# Edits to a minibinder against a Streptomyces MbtH-like protein

The target is an MbtH-like domain-containing protein from Streptomyces.

Target sequence: MGWYVLVERVKYGEWSLVDKIPVESGEEEALARAEETARTRPPWGSTTSDPCGRLVFRTSPTSWLVELTESSWSKGDKSPTTYTEHLNIRVAELVHVQELVPAEPPKKGRFGR

Starting binder: NSFRQRLRIRKKQVMDEMDSLELMIKAAKRAERTSDNSELYARMIVELEKQLSEAAEELDEIRALL

Backbone model:
């Protein structure tokens, strides 16, 4: 098992876990990776070459809150569209794994139904 | 298969749709800036933004029921 950087995205009033980044070298490297991720991870659907606004708050010794903003125009717009997204980024140790039991086979697998 | 469980499933579907629409809108806006046929992409963006707004309304309706 080991250390992870967890990336949670908050948008549309809902959260989702969008990434579990393993860091095999331990907690110190996971913390470094988490801070790098908070400083550099692009908004959903964007690349590192797309400009964005970014605020990074250290919310605990092991967690960060990131606010990402983008502003763009289309032809005919009278004002730009602003997109806002939040990330929670945290370091965590995986302490338990229970594997998913595979779904039962298709129809013919039981009594030849 | 309670009514509330069906709503939770539909909520996830709507949120996944909204994520997909946002990707398509961002891609269309990038294409609009560089394309010889920017008017096509501008019309596409209008339609996609309408769909995103409709999905957002559905999400709000689902939340009101949960």
């Amino acid at each position: 098992m080991g250390w992870y950087v967890l990336v949670e995205r908050v948008k549309y009033g809902e959260w989702s876990l969008v990434d579990k980044i393993p860091v095999e070298s331990g907690e110190e490297e996971a913390l470094a990776r988490a801070e790098e991720t908070a400083r550099t991870r692009p908004p959903w659907g964007s690349t590192t070459s797309d400009p964005c606004g970014r605020l990074v708050f250290r919310t605990s010794p092991t967690s960060w809150l990131v606010e990402l903003t983008e502003s763009s125009w289309s032809k005919g717009d009278k004002s730009p569209t602003t997109y806002t997204e939040h990330l929670n980024i945290r370091v965590a140790e995986l302490v338990h794994v229970q594997e998913l039991v595979p779904a039962e086979p298709p129809k013919k697998g039981r009594f030849g139904r | 298969n309670s009514f509330r469980q069906r709503l939770r499933i539909r909520k996830k579907q709507v949120m996944d749709e909204m994520d997909s629409l946002e990707l398509m809108i961002k891609a269309a806006k990038r294409a609009e800036r560089t394309s010889d046929n920017s008017e096509l992409y501008a019309r596409m963006i209008v339609e996609l933004e309408k769909q995103l707004s409709e999905a957002a309304e559905e999400l709000d309706e689902i939340r009101a029921l949960l």

Every structure and effect on binding described here is computed, not measured.

1. Our model suggests that aspartate in place of binder Glu39 has little effect on recognition of the target. Glu39, on helix 2, has no stable partner, whereas Asp39 forms a salt bridge with target Lys75. The new pair brings no clear benefit, so the starting binder remains the parent sequence.

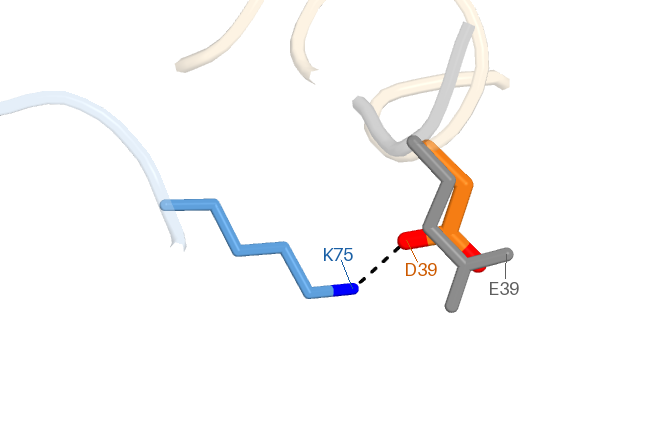
Aspartate (orange) in place of binder Glu39 (gray), with target Lys75 (blue). In every panel, a dashed line is a polar contact in that particular model; the text goes by what most predictions agree on, which may be fewer bonds.

2. With valine in place of Ile25, the binder is predicted to bind about as strongly. At this helix 1 position, both side chains only graze target Tyr83, so removing a methyl group probably costs little. The parent sequence stays.

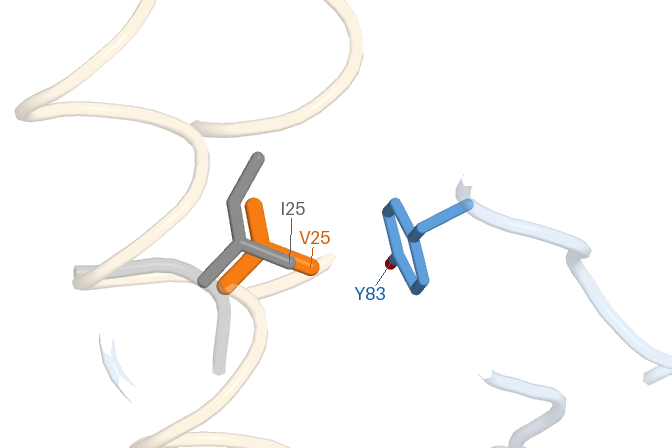
Valine in place of binder Ile25, with target Tyr83.

3. Our calculations indicate that alanine in place of binder Leu23, arginine in place of Ser38 and leucine in place of Glu49 together disfavor complex formation. In the parent sequence, Leu23 rests against target Trp44 and Gly45, Ser38 hydrogen-bonds to target Lys75, and Glu49 skims target Thr81 and Tyr83. Alanine may be too small to preserve the packing, but the variant's pose is uncertain and no edit is isolated. All three are dropped.

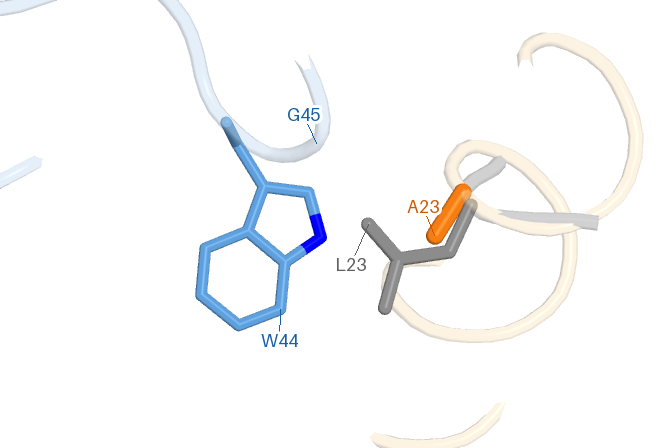
Alanine in place of binder Leu23, overlaid on the parent pose, with target Trp44 and Gly45.

4. Our model suggests that threonine in place of binder Glu22, asparagine in place of Glu49 and isoleucine in place of Arg63 leave recognition about the same. Glu22 ordinarily contacts target Lys11, Tyr12 and Tyr83, and Arg63 contacts target Tyr12 and Glu14. The variant cannot be placed reliably, so this tolerance is unexplained. The edits are not kept.

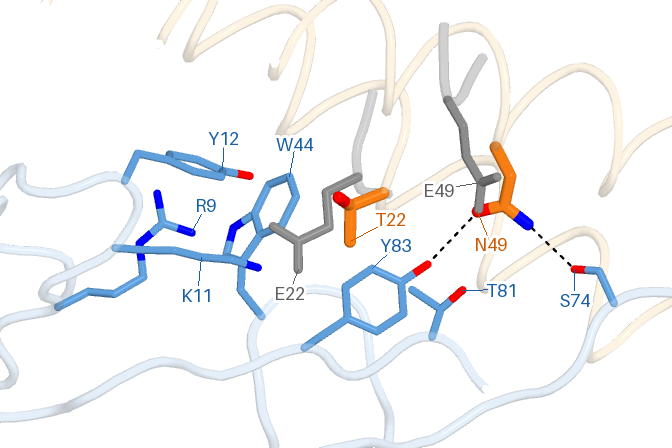
Threonine and asparagine in place of binder Glu22 and Glu49, with target Lys11, Tyr12, Thr81 and Tyr83.

5. With leucine in place of Ile25, the binder is expected to bind about as strongly. The new pose is uncertain, but the result agrees with the valine trial: the light contact with target Tyr83 seems to matter little. Ile25 stays.

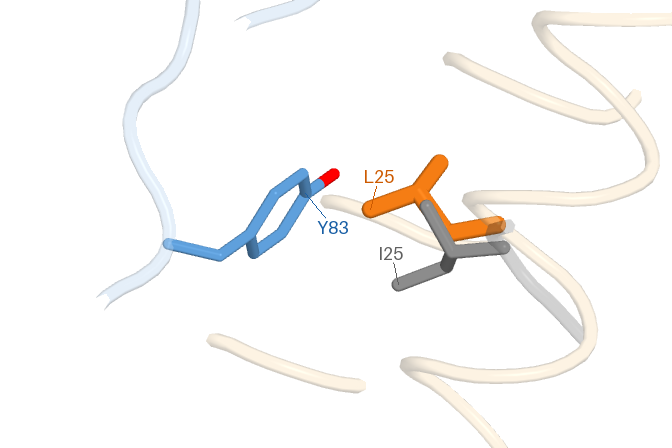
Leucine in place of binder Ile25, with target Tyr83.

6. Our calculations indicate that arginine in place of binder Lys29 is roughly neutral toward complex formation. Arginine keeps the hydrogen bond to target Ser72, packs against it and also bonds to target Tyr83. Binder Arg33 gains a salt bridge with target Asp50, but binder Glu32 loses contact with target Ser74 and Lys75. These shifts may cancel, and the parent sequence stands.

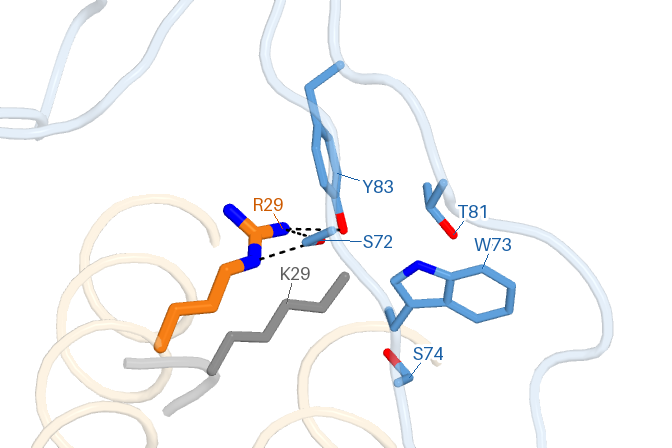
Arginine in place of binder Lys29, with target Ser72, Ser74 and Tyr83.

7. Our model suggests that methionine in place of binder Lys11, glycine in place of Asp19 and methionine in place of Glu32 hinder recognition. They remove the charges behind two salt bridges, binder Lys11 to target Glu14 and binder Asp19 to target Arg9. Glycine may also loosen helix 1. With no dependable pose, the cause stays open, and the set is discarded.

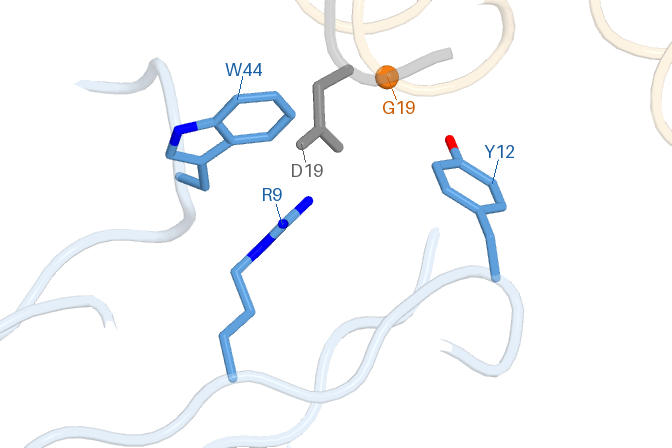
Glycine in place of binder Asp19, with target Arg9, Tyr12 and Trp44.

8. With asparagine in place of Asp19, glutamate in place of Arg30 and alanine in place of Glu32, the binder is predicted to bind less strongly. Arg30 pairs with target Asp50, so reversing its charge could cause repulsion. The pose is unresolved, however, and the other edits may contribute. None is kept.

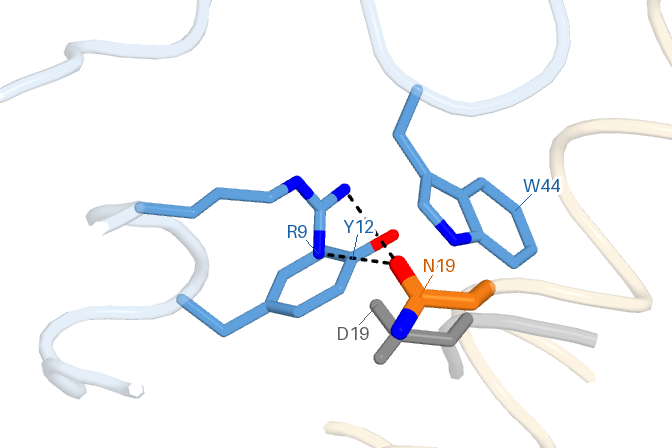
Asparagine in place of binder Asp19, with target Arg9, Tyr12 and Trp44.

9. Our calculations indicate that valine in place of binder Met18, glutamine in place of Lys26 and histidine in place of Arg30 disfavor complex formation. Met18 lies against target Tyr12, while Lys26 and Arg30 pair with target Glu70 and Asp50, respectively. Lost positive charge is a plausible cause, though there is no reliable pose to support it. The parent sequence stays.

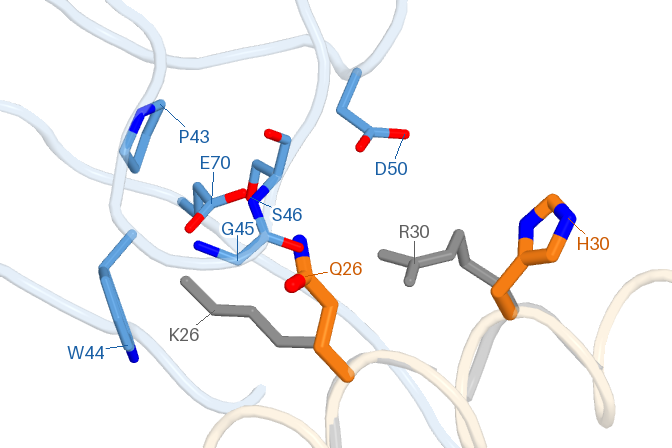
Glutamine and histidine in place of binder Lys26 and Arg30, overlaid on the parent pose, with target Trp44, Asp50 and Glu70.

10. Our model suggests that histidine in place of binder Met15, tryptophan in place of Glu22 and alanine in place of Glu32 hardly affect recognition. Tryptophan cannot reproduce the salt bridge from Glu22 to target Lys11, which again hints that this pair is dispensable. The pose is too uncertain to show whether anything compensates, and the edits are set aside.

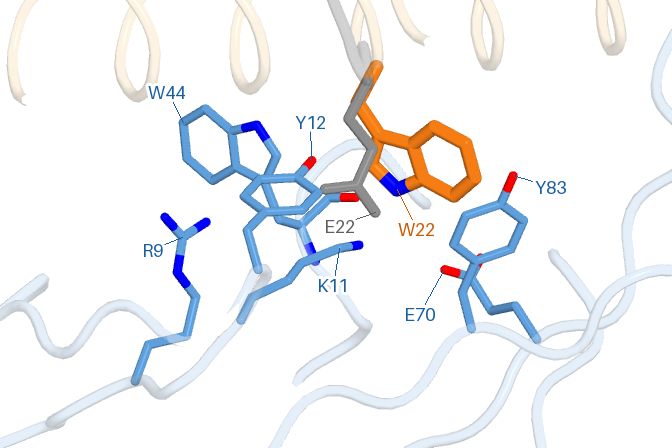
Tryptophan in place of binder Glu22, with target Lys11, Tyr12 and Tyr83.

11. With phenylalanine in place of Leu23, the binder is predicted to bind more strongly. Both side chains pack against target Trp44 and Gly45, and binder Lys26 now also touches that glycine. A broad aromatic ring probably covers this loop better than leucine does. The variant becomes the parent sequence.

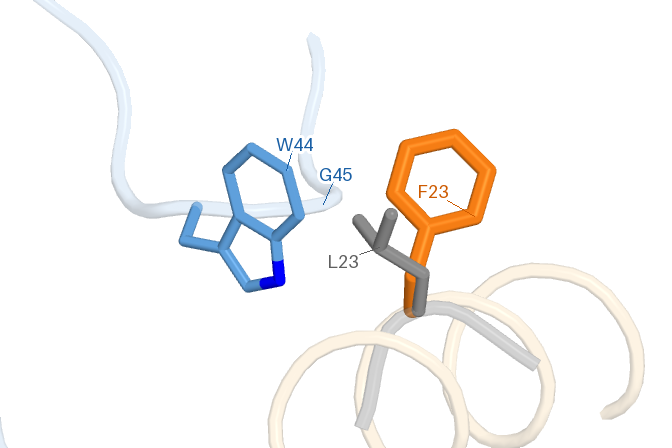
Phenylalanine in place of binder Leu23, with target Trp44 and Gly45.

12. Our calculations indicate that leucine in place of binder Met15, histidine in place of Asp19 and histidine in place of Lys29 favor complex formation. Leu15 still touches target Glu14 and adds target Tyr12. His19 gives up the salt bridge with target Arg9, keeps its contacts with target Trp44 and also meets target Tyr12. His29 trades hydrogen bonds to target Ser72 and Tyr83 for packing against the serine. Fuller coverage of target Tyr12 may explain the gain, and all three edits are carried forward.

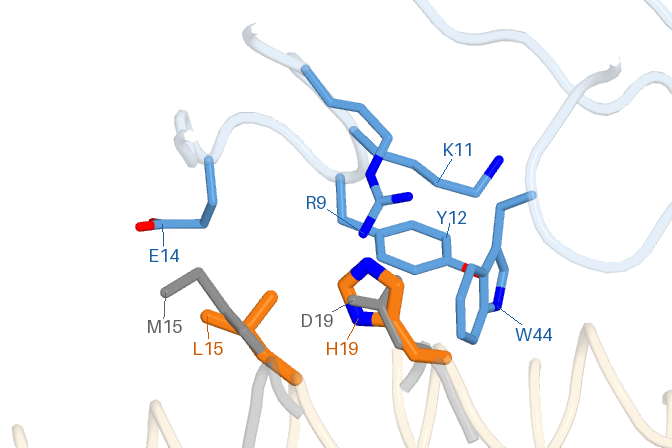
Histidine and leucine in place of binder Asp19 and Met15, with target Arg9, Tyr12, Glu14 and Trp44.

13. Our model suggests that aspartate in place of binder His19, isoleucine in place of Phe23 and arginine in place of His29 hinder recognition. Asp19 regains target Arg9 but leaves target Tyr12, and Ile23 reaches target Trp44 but not Gly45. The lost packing may outweigh both the restored salt bridge and a hydrogen bond from Arg29 to target Ser72. The edits are dropped.

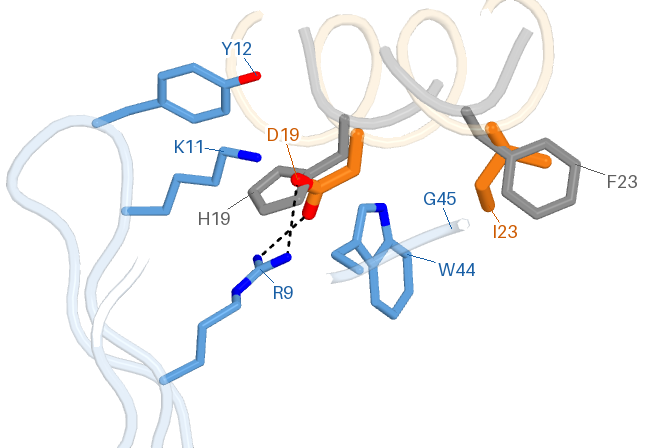
Aspartate and isoleucine in place of binder His19 and Phe23, with target Arg9, Tyr12, Trp44 and Gly45.

14. With threonine in place of Arg30, the binder is expected to bind much less strongly. Arg30 pairs with target Asp50 and hydrogen-bonds to the backbone of target Gly45. The variant has no trustworthy pose, but short, neutral threonine is unlikely to replace either interaction. Arg30 stays.

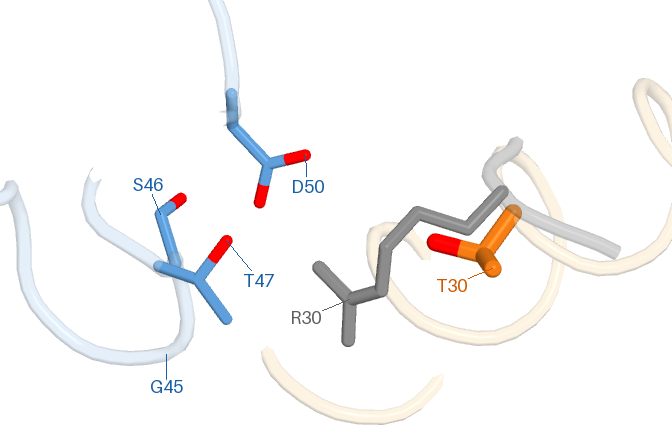
Threonine in place of binder Arg30, with target Gly45 and Asp50.

15. Our calculations indicate that lysine in place of binder Arg30 strongly disfavors complex formation. Lysine keeps the salt bridge with target Asp50 but misses the backbone of target Gly45. Binder Arg33 also loses target Asp50, and binder His19 loses its backbone hydrogen bond to target Trp44. Charge alone seems insufficient, perhaps because arginine's branched tip can serve two partners at once. The parent sequence stands.

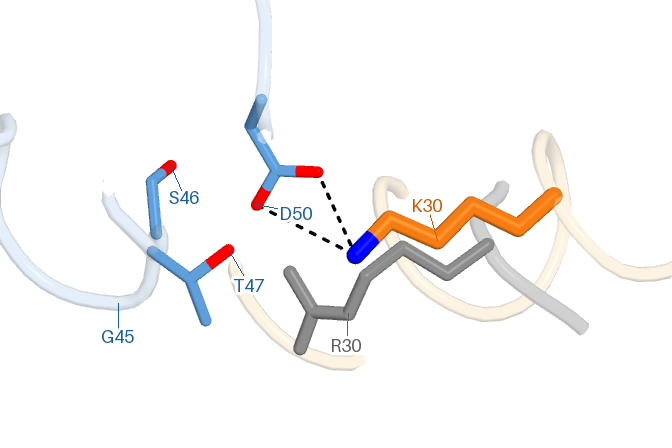
Lysine in place of binder Arg30, with target Gly45 and Asp50.

16. Our model suggests that tryptophan in place of binder Met18 greatly hinders recognition. Met18 packs against target Tyr12 and shares a backbone hydrogen bond with it. A bulky, rigid indole may not fit where flexible methionine does, although the new geometry is uncertain. Met18 stays.

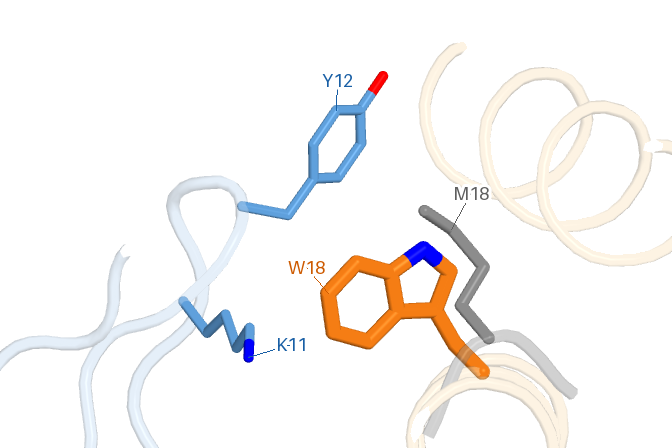
Tryptophan in place of binder Met18, with target Lys11 and Tyr12.

17. With leucine in place of Lys26, the binder is predicted to bind far less strongly. Despite lying near the like charge of target Lys11, Lys26 pairs with target Glu70 and hydrogen-bonds to the backbone of target Trp44. No clear pose emerges, but leucine's side chain can make neither bond, which probably explains the loss. The edit is discarded.

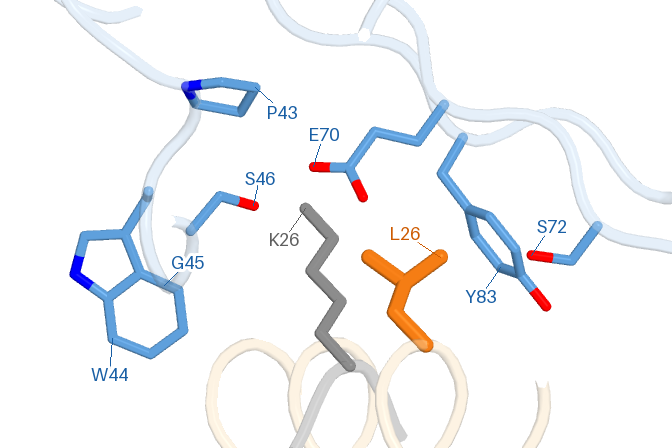
Leucine in place of binder Lys26, with target Trp44, Gly45 and Glu70.

18. Our calculations indicate that lysine in place of binder Glu49 favors complex formation. In the parent sequence, Glu49 hydrogen-bonds to target Ser74 and Tyr83 but sits near the negative charge of target Asp77. Lys49 forms a salt bridge with that aspartate, hydrogen-bonds to target Ser72, Ser74 and Thr81, and packs against both serines. These gains appear to outweigh the packing lost by binder Ile45 and Val46. Lys49 joins the parent sequence.

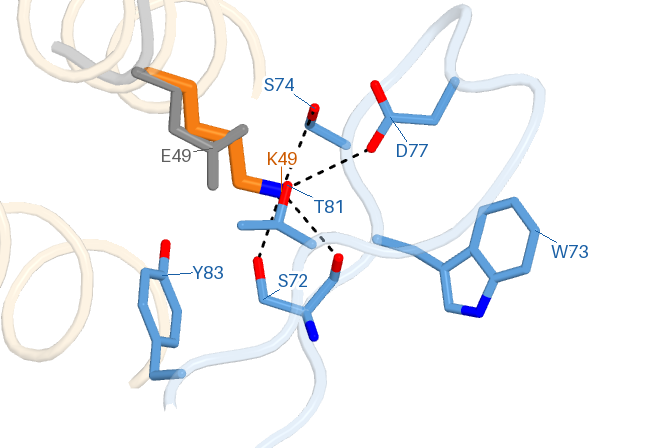
Lysine in place of binder Glu49, with target Ser72, Ser74, Asp77 and Thr81.

19. Our model suggests that aspartate in place of binder His19 hinders recognition. The salt bridge with target Arg9 returns, but packing against target Tyr12 disappears, as does the backbone hydrogen bond between that tyrosine and binder Met18. This single edit implies that a ring against the tyrosine is worth more than the charge pair. His19 stays.

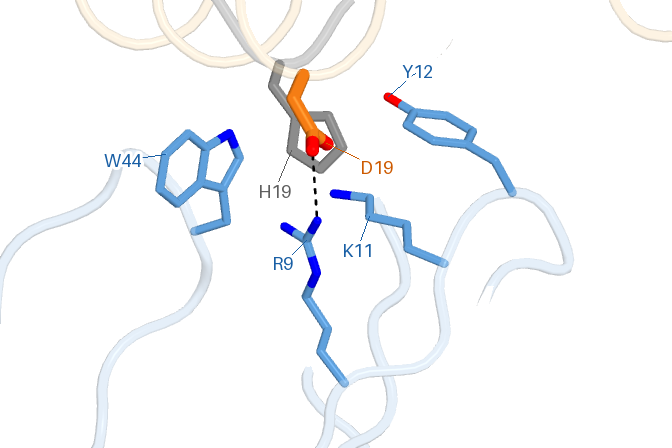
Aspartate in place of binder His19, with target Arg9, Tyr12 and Trp44.

The best design carries Leu15, His19, Phe23, His29 and Lys49, and is predicted to bind far more strongly than the starting binder.

Final sequence: NSFRQRLRIRKKQVLDEMHSLEFMIKAAHRAERTSDNSELYARMIVELKKQLSEAAEELDEIRALL

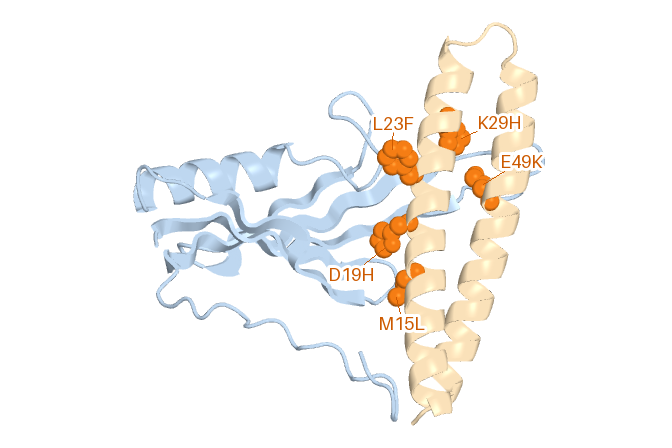
The final complex, with the target in pale blue, the binder in pale orange and the side chains that differ from the start as orange spheres.

The predictions favor an interface carried mainly by binder helix 1, with positive side chains facing the target's acidic residues. Binder Lys26 meets target Glu70, binder Arg30 meets target Asp50, and binder Lys49 reaches from helix 2 to target Asp77. Each also hydrogen-bonds to the target's backbone.

The predictions also favor close packing on two target aromatics: binder Met18 and His19 against target Tyr12, and binder His19 and Phe23 against target Trp44. Binder Leu15 and His29 add contacts, but neither is tested alone. Binder position 25 accepts similar aliphatic residues, and position 39 takes either acid.

On this computed evidence, the binder should avoid a bulky indole at position 18, aspartate at 19, leucine at 26 and glutamate at 49. Position 30 should remain arginine, since even lysine is a poor substitute.